# Reading a minibinder's interface, mutant by mutant

The target is a DUF4351 domain-containing protein from Nocardia.

Target sequence: MTGADRLRAEGRVEGRVEGRAEGRVEGEAKVLIRQITRKFGIPSAQVADTVRSAGTAQLELWADRILTATTLDEIFAP

Starting minibinder: MSEEDKAVDAFLEVKDMMKEYLKKQGKDKSSVLEVKVVELTEDRIVAYVKADVDGEIRYYKAIIYKNGDMEVEEVDGFQ

The predicted pose of the binder on its target:
Amino acid sequence: MTGADRLRAEGRVEGRVEGRAEGRVEGEAKVLIRQITRKFGIPSAQVADTVRSAGTAQLELWADRILTATTLDEIFAP
Amino acid sequence: MSEEDKAVDAFLEVKDMMKEYLKKQGKDKSSVLEVKVVELTEDRIVAYVKADVDGEIRYYKAIIYKNGDMEVEEVDGFQ
Repeated sequence: MTGADRLRAEGRVEGRVEGRAEGRVEGEAKVLIRQITRKFGIPSAQVADTVRSAGTAQLELWADRILTATTLDEIFAP
Repeated sequence: MSEEDKAVDAFLEVKDMMKEYLKKQGKDKSSVLEVKVVELTEDRIVAYVKADVDGEIRYYKAIIYKNGDMEVEEVDGFQ
């Protein structure tokens, strides 16, 4: 029963457990989106896409910046 | 799992499923612009979605059920 529910849910997010979950960067992106949400509220879909397409180095930089940022622009500045 | 974590998960799930829906409609140049989750229960997620569909702004109501089924209806705007 619970296994079937998890498989259905995983199918809906377009990933099998093994397929998309192998991306450690995907997990980092989700954590950053959560941090953004906690500080600034639910972000735009564009912000979420930006975060989810970034590599590890970029994500770590943004994760450091969010600690002191007062706006989203400060996080994503060049 | 906190309420905020559930909200983020719901937001991302709606965004991803809505993008897939639009792709299946042949709207390859579409993008999801906004997602507003208005109901999040153990049974379903109800959300309003703003999307750019072939250069036009369109609004949808999406219902995603616990079993993963989704209903999508075009609407006039956010409630």

All structures and binding outcomes here are computational estimates, and none has been measured.

## The binder's first helix and its surroundings

Q: Does methionine in place of both Lys15 and Phe78 of the binder improve binding?

A: Yes, greatly, by prediction. Lys15 rests on target Ala45 and forms a salt bridge with target Asp49, but lies near the target's similarly charged Arg52. Met15 covers target Ala45 and Ala48, while binder Lys19 takes over the bridge. A nonpolar chain plausibly suits these alanines and relieves the repulsion. Loop position 78 has no lasting target contact, though its share of the gain cannot be separated out. This mutant becomes the template, the best design so far, on which further replacements are made.

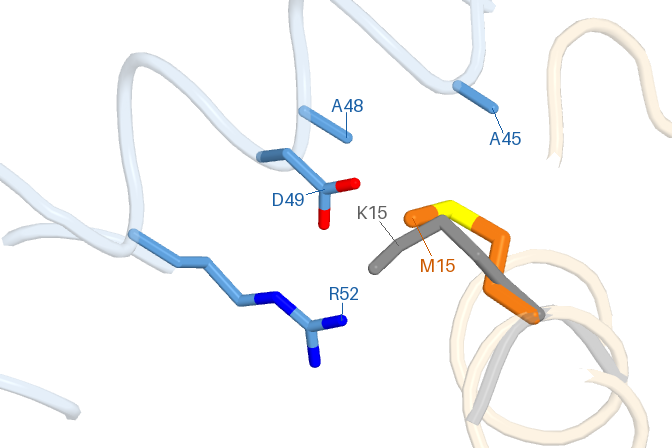
Methionine in place of Lys15, with the old side chain gray, the new one orange, and target Ala45, Ala48, Asp49 and Arg52 blue. Dashes in these pictures mark polar contacts in a single prediction; the text goes by what most predictions agree on, which may be fewer bonds.

Q: How is binding affected by alanine in place of Val14, glutamate in place of Gln25 and leucine in place of Val32?

A: Positively, the prediction says. Positions 14 and 25, on the binder's first helix, stay clear of the target. On its first strand, Val32 grazes target Ala45, and the longer leucine also brushes target Gln46. That small difference hardly explains the gain, and no replacement is tested alone. All three join the template.

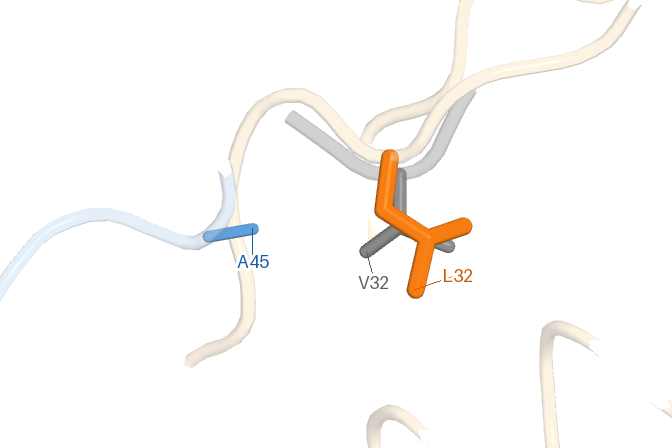
Leucine in place of Val32, beside target Ala45.

Q: What does alanine in place of Met17 do to the interaction?

A: Nothing notable; the modelled interaction holds. Although position 17 belongs to the binder's first helix, neither side chain engages the target, which may be why shortening it matters little. The template keeps Met17.

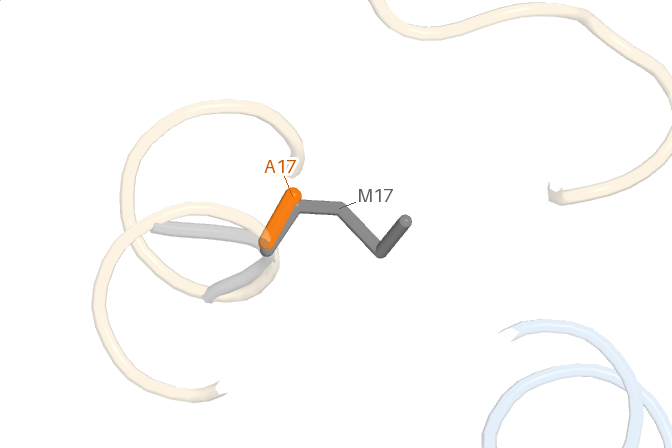
Alanine in place of Met17, with no target residue close enough to draw.

Q: Does binding survive asparagine in place of Leu40 intact?

A: Yes, predicted binding stays about the same. Neither residue at this first-strand position has a lasting hold on the target. The binder shifts and its Glu4 stops resting against target Thr37, apparently at little cost. The template is unchanged.

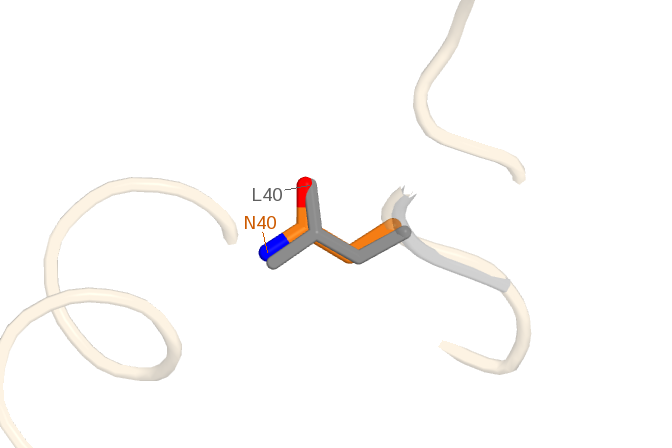
Asparagine in place of Leu40, with no target residue nearby.

## The charged residues and the patch around target Ile42

Q: Does valine in place of Lys19 improve binding?

A: No, it makes predicted binding worse. Binder Lys19 supplies the salt bridge to target Asp49, whereas the short, uncharged valine makes no lasting contact. As this is the only replacement, it suggests that Asp49 benefits from a positive partner. Lys19 stays.

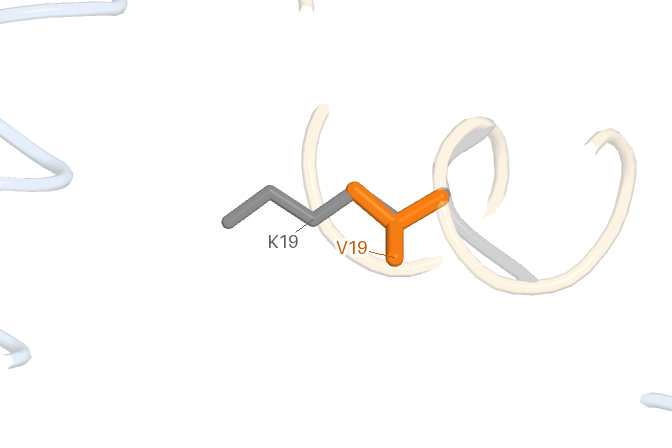
Valine in place of Lys19, with no target residue close enough to show.

Q: How is binding affected by arginine in place of Glu4, methionine in place of Ala7 and valine in place of Phe11?

A: Very negatively, in the prediction. Binder Glu4 lies against target Thr37 and Arg38 and pairs with the latter's charge. Arginine keeps the Thr37 contact but sets one positive charge beside another. The binder's Phe11 ring spans target Ile42, Pro43 and Ala48, while valine only skims Ile42, as position 7 does before and after. Repulsion and lost nonpolar contact are both likely costs, and the template stands.

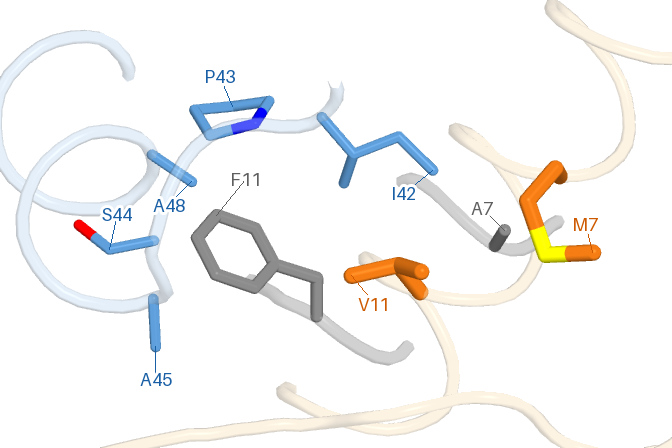
Valine in place of Phe11 and methionine in place of Ala7, near target Ile42, Pro43 and Ala48.

Q: What do leucine in place of Phe11, glutamate in place of Met15 and histidine in place of Lys19 do to the interaction?

A: They loosen the predicted interaction severely. No reliable bound arrangement emerges, so only the old contacts offer clues. Leucine has less surface for the target's Ile42 patch, glutamate brings a charge to target Ala45 and Ala48, and mostly neutral histidine is probably a poor partner for target Asp49. None is kept.

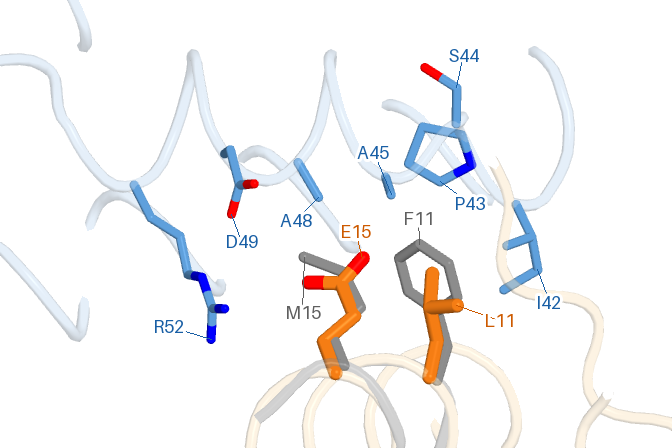
Glutamate in place of Met15 and leucine in place of Phe11, laid onto the template's pose near target Ile42, Ala45, Ala48 and Asp49.

Q: Does binding survive serine in place of Asp9, leucine in place of Met15 and glutamate in place of Leu32?

A: It is predicted to weaken greatly. Binder Asp9 bridges to target Lys30 and Arg34, while serine offers only a hydrogen bond to Lys30. Leu15 holds target Ala45 but loses Ala48, and Glu32 gives up a light touch on target Ala45 and Gln46. The binder shifts: its Val8 gains target Ile33, but its Glu4 leaves target Thr37 and its Asp5 loses a bridge to target Arg38. The losses seem to outweigh the new contact, and the template remains.

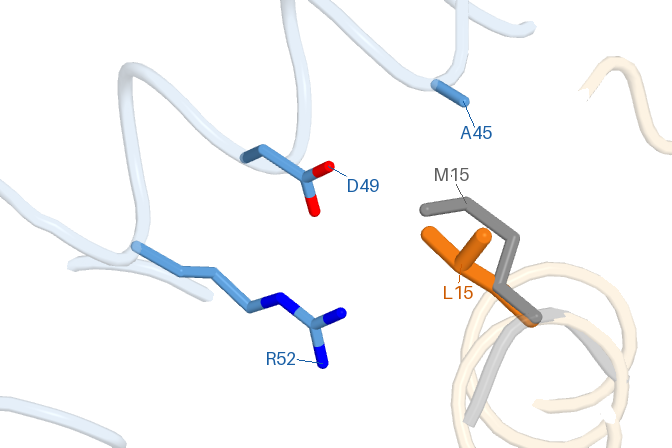
Leucine in place of Met15, with target Ala45, Asp49 and Arg52.

Q: Do alanine in place of Glu4, methionine in place of Leu32 and isoleucine in place of Glu34 improve binding?

A: No, they make computed binding far worse. The complex is too uncertain to read. Alanine cannot reproduce binder Glu4's salt bridge to target Arg38, which makes it a suspect. Binder Leu32 and Glu34 only graze the target around Ala45, but their replacements may also contribute. All three are dropped.

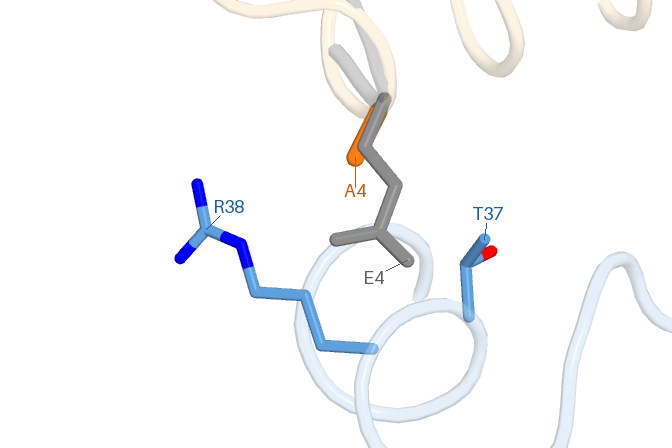
Alanine in place of Glu4, laid onto the template's pose beside target Thr37 and Arg38.

Q: How is binding affected by serine in place of Asp5?

A: Negatively, by prediction. Binder Asp5 leans on target Arg34 and forms salt bridges with it and with target Arg38. Serine scarcely reaches Arg34. Binder Asp9 also loses its bridge to that arginine, and binder Glu4 leaves target Thr37, so the acid at position 5 appears to support a wider network. The template keeps it.

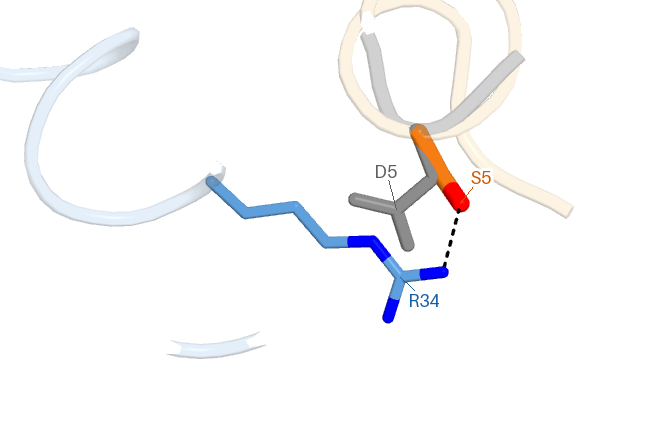
Serine in place of Asp5, next to target Arg34.

## The binder's strand at the edge of the site

Q: What do valine in place of Leu40, glutamate in place of Asp76 and phenylalanine in place of Met78 do to the interaction?

A: They loosen the modelled interaction. None of these strand and loop positions engages the target before or after. The binder shifts and its Glu4 parts from target Thr37, but that also happens harmlessly with asparagine at position 40. The contacts leave this result unexplained, and the mutant is set aside.

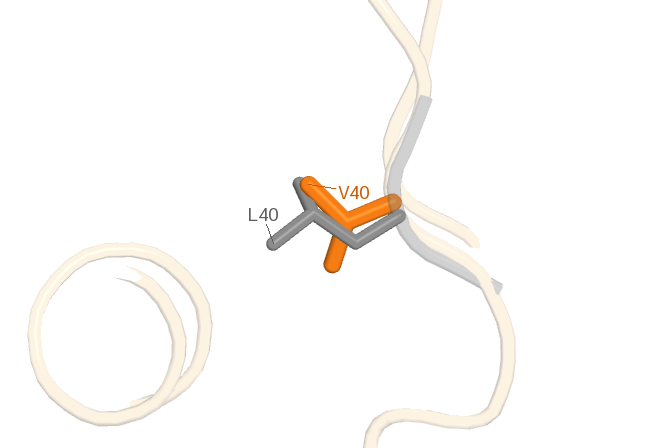
Valine in place of Leu40, with no target residue in drawing range.

Q: Does binding survive arginine in place of the binder's Glu34 intact?

A: No, it is expected to weaken. Both side chains merely brush target Ala45. Binder Leu33 gains a backbone hydrogen bond to that alanine, while binder Glu4 loses target Thr37. Extra positive charge might be unwelcome near an arginine-rich site, though the contacts show no direct repulsion. Glu34 stays.

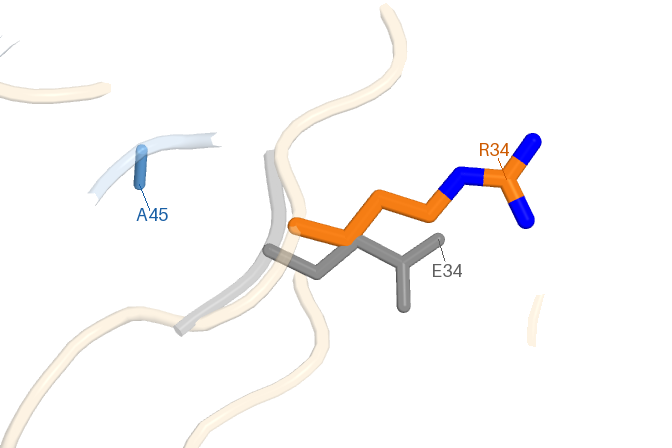
Arginine in place of binder Glu34, beside target Ala45.

## The helix face and the strands around it

Q: Do lysine in place of Glu4, tyrosine in place of Leu12 and isoleucine in place of Leu33 improve binding?

A: No, predicted binding is much worse. The mutant has no dependable placement. In the template, Leu12 nestles among target Lys30, Ile33 and Arg52, where tyrosine may be too bulky, and lysine at position 4 could repel target Arg38. Binder Leu33 only skims target Ser44, Ala45 and Gln46. The blame cannot be divided, and nothing carries forward.

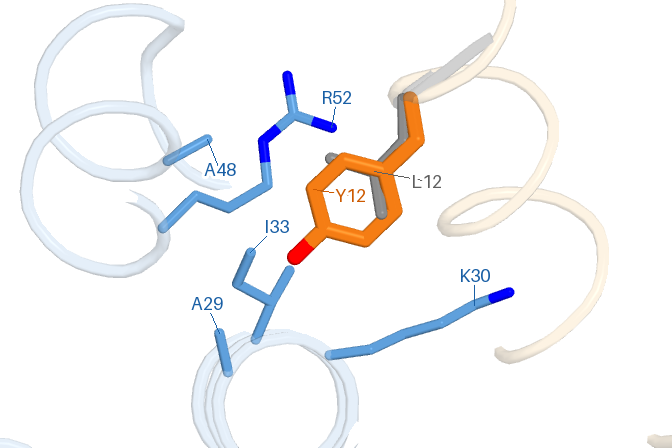
Tyrosine in place of Leu12, laid onto the template's pose among target Lys30, Ile33 and Arg52.

Q: How is binding affected by tyrosine in place of Asp9 and isoleucine in place of Phe11?

A: Negatively, and by a wide computed margin. No trustworthy complex forms. Tyrosine removes the charge that pairs with target Lys30 and Arg34, and branched isoleucine may not spread across target Ile42, Pro43 and Ala48 as a flat ring does. The template is retained.

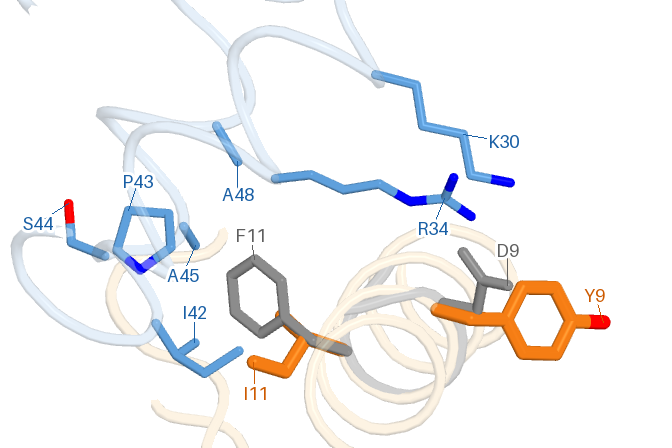
Tyrosine in place of Asp9 and isoleucine in place of Phe11, laid onto the template's pose near target Lys30, Arg34, Ile42 and Pro43.

Q: What do arginine in place of Glu4, proline in place of Lys19 and glutamate in place of Leu32 do to the interaction?

A: They are predicted to loosen it drastically. The binder's position is unresolved, but the first two replacements remove partners for target Arg38 and Asp49. Proline may also distort the helix, since it lacks a backbone hydrogen to donate, and Glu32 puts a charge where leucine grazes target Ala45. None enters the template.

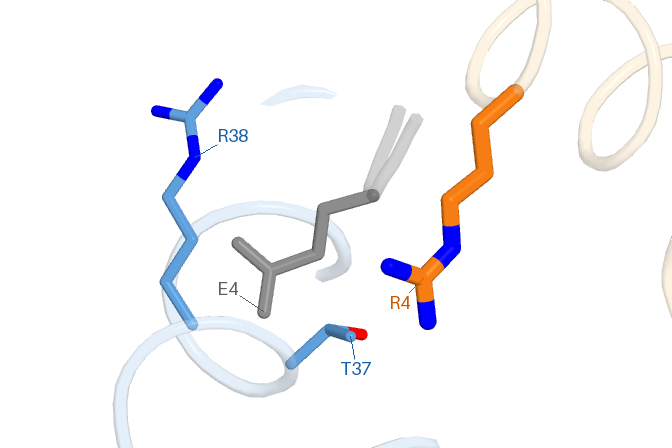
Arginine in place of Glu4, laid onto the template's pose by target Thr37 and Arg38.

Q: Does binding survive asparagine in place of Asp5, leucine in place of Phe11 and alanine in place of Asp16 intact?

A: No, modelled binding weakens sharply. The new contacts cannot be read with confidence. The mutant gives up an acid facing target Arg34 and Arg38, another facing target Arg52, and the ring over target Ile42. Any of these could matter, and the template keeps all three.

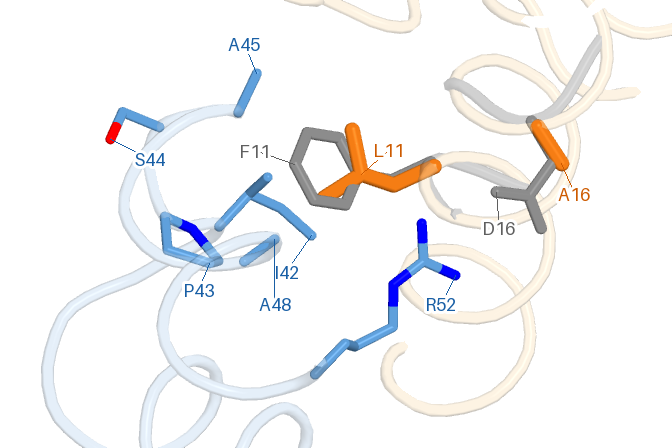
Leucine in place of Phe11 and alanine in place of Asp16, laid onto the template's pose near target Ile42, Ala48 and Arg52.

Q: Does methionine in place of Lys50 improve binding?

A: Yes, according to the prediction. Position 50 sits on the binder's second strand and has no lasting target contact with either side chain, so direct contacts do not explain the gain. An effect on the binder's fold or overall charge is conceivable. Met50 joins the template.

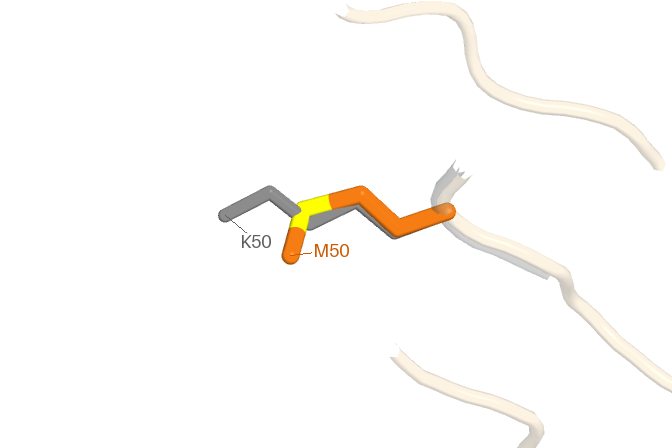
Methionine in place of Lys50, with no target residue near enough to appear.

Q: How is binding affected by isoleucine in place of Asp16?

A: Very negatively, as computed. Binder Asp16 forms a salt bridge with target Arg52. Isoleucine still lies against that arginine but cannot balance its charge. The binder shifts, and its Leu12 loses contact with Arg52 too. Nonpolar contact seems a poor substitute for charge pairing here, and Asp16 stays.

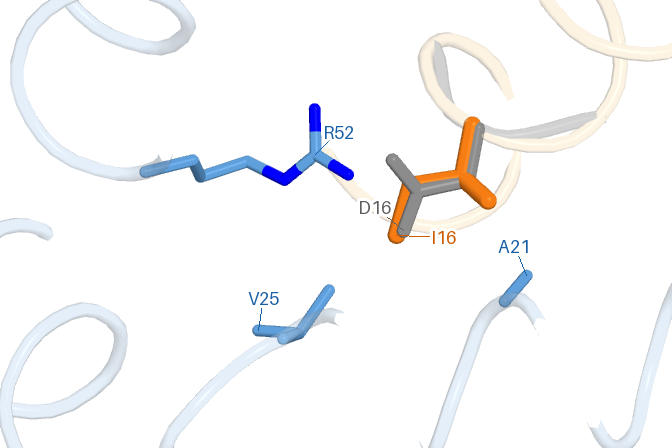
Isoleucine in place of Asp16, with target Ala21, Val25 and Arg52.

## The whole interface

The best design carries Ala14, Met15, Glu25, Leu32, Met50 and Met78. It is predicted to bind far better than the starting minibinder, through a confidently modelled interface.

Final sequence: MSEEDKAVDAFLEAMDMMKEYLKKEGKDKSSLLEVKVVELTEDRIVAYVMADVDGEIRYYKAIIYKNGDMEVEEVDGMQ

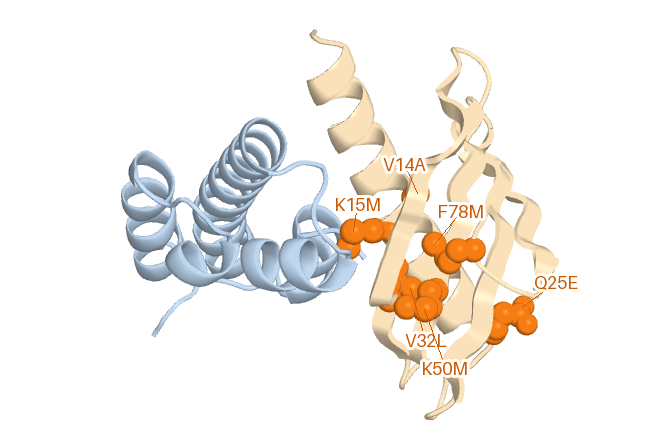
The final complex, with the target pale blue, the binder pale orange and the side chains that differ from the start as orange spheres.

The predictions favor a binder helix with nonpolar side chains flanked by charges complementary to the target's. They favor acids at binder positions 4, 5 and 9, facing target Lys30, Arg34 and Arg38, another acid at 16 for target Arg52, and lysine at 19 for target Asp49. Single replacements support positions 5, 16 and 19, while the evidence for 4 and 9 comes from combined ones.

Among the nonpolar contacts, binder Val8 meets target Arg34 and Thr37, and the aromatic Phe11 covers target Ile42, Pro43 and Ala48. Binder Leu12 fits among target Lys30, Ile33 and Arg52, and the flexible Met15 lies over target Ala45 and Ala48. Hydrogen bonds complete the site, from the backbone of binder Leu33 to that of target Ala45, and from binder Glu20 to the backbone of target Met1.

The predictions disfavor removing the helix's charge partners or putting arginine at binder position 34. Mutants with a positive charge at binder position 4, a smaller aliphatic residue at 11 or tyrosine at 12 also fare poorly, though always alongside other replacements. Positions away from the target still deserve testing, since Met50 improves predicted binding without any lasting contact.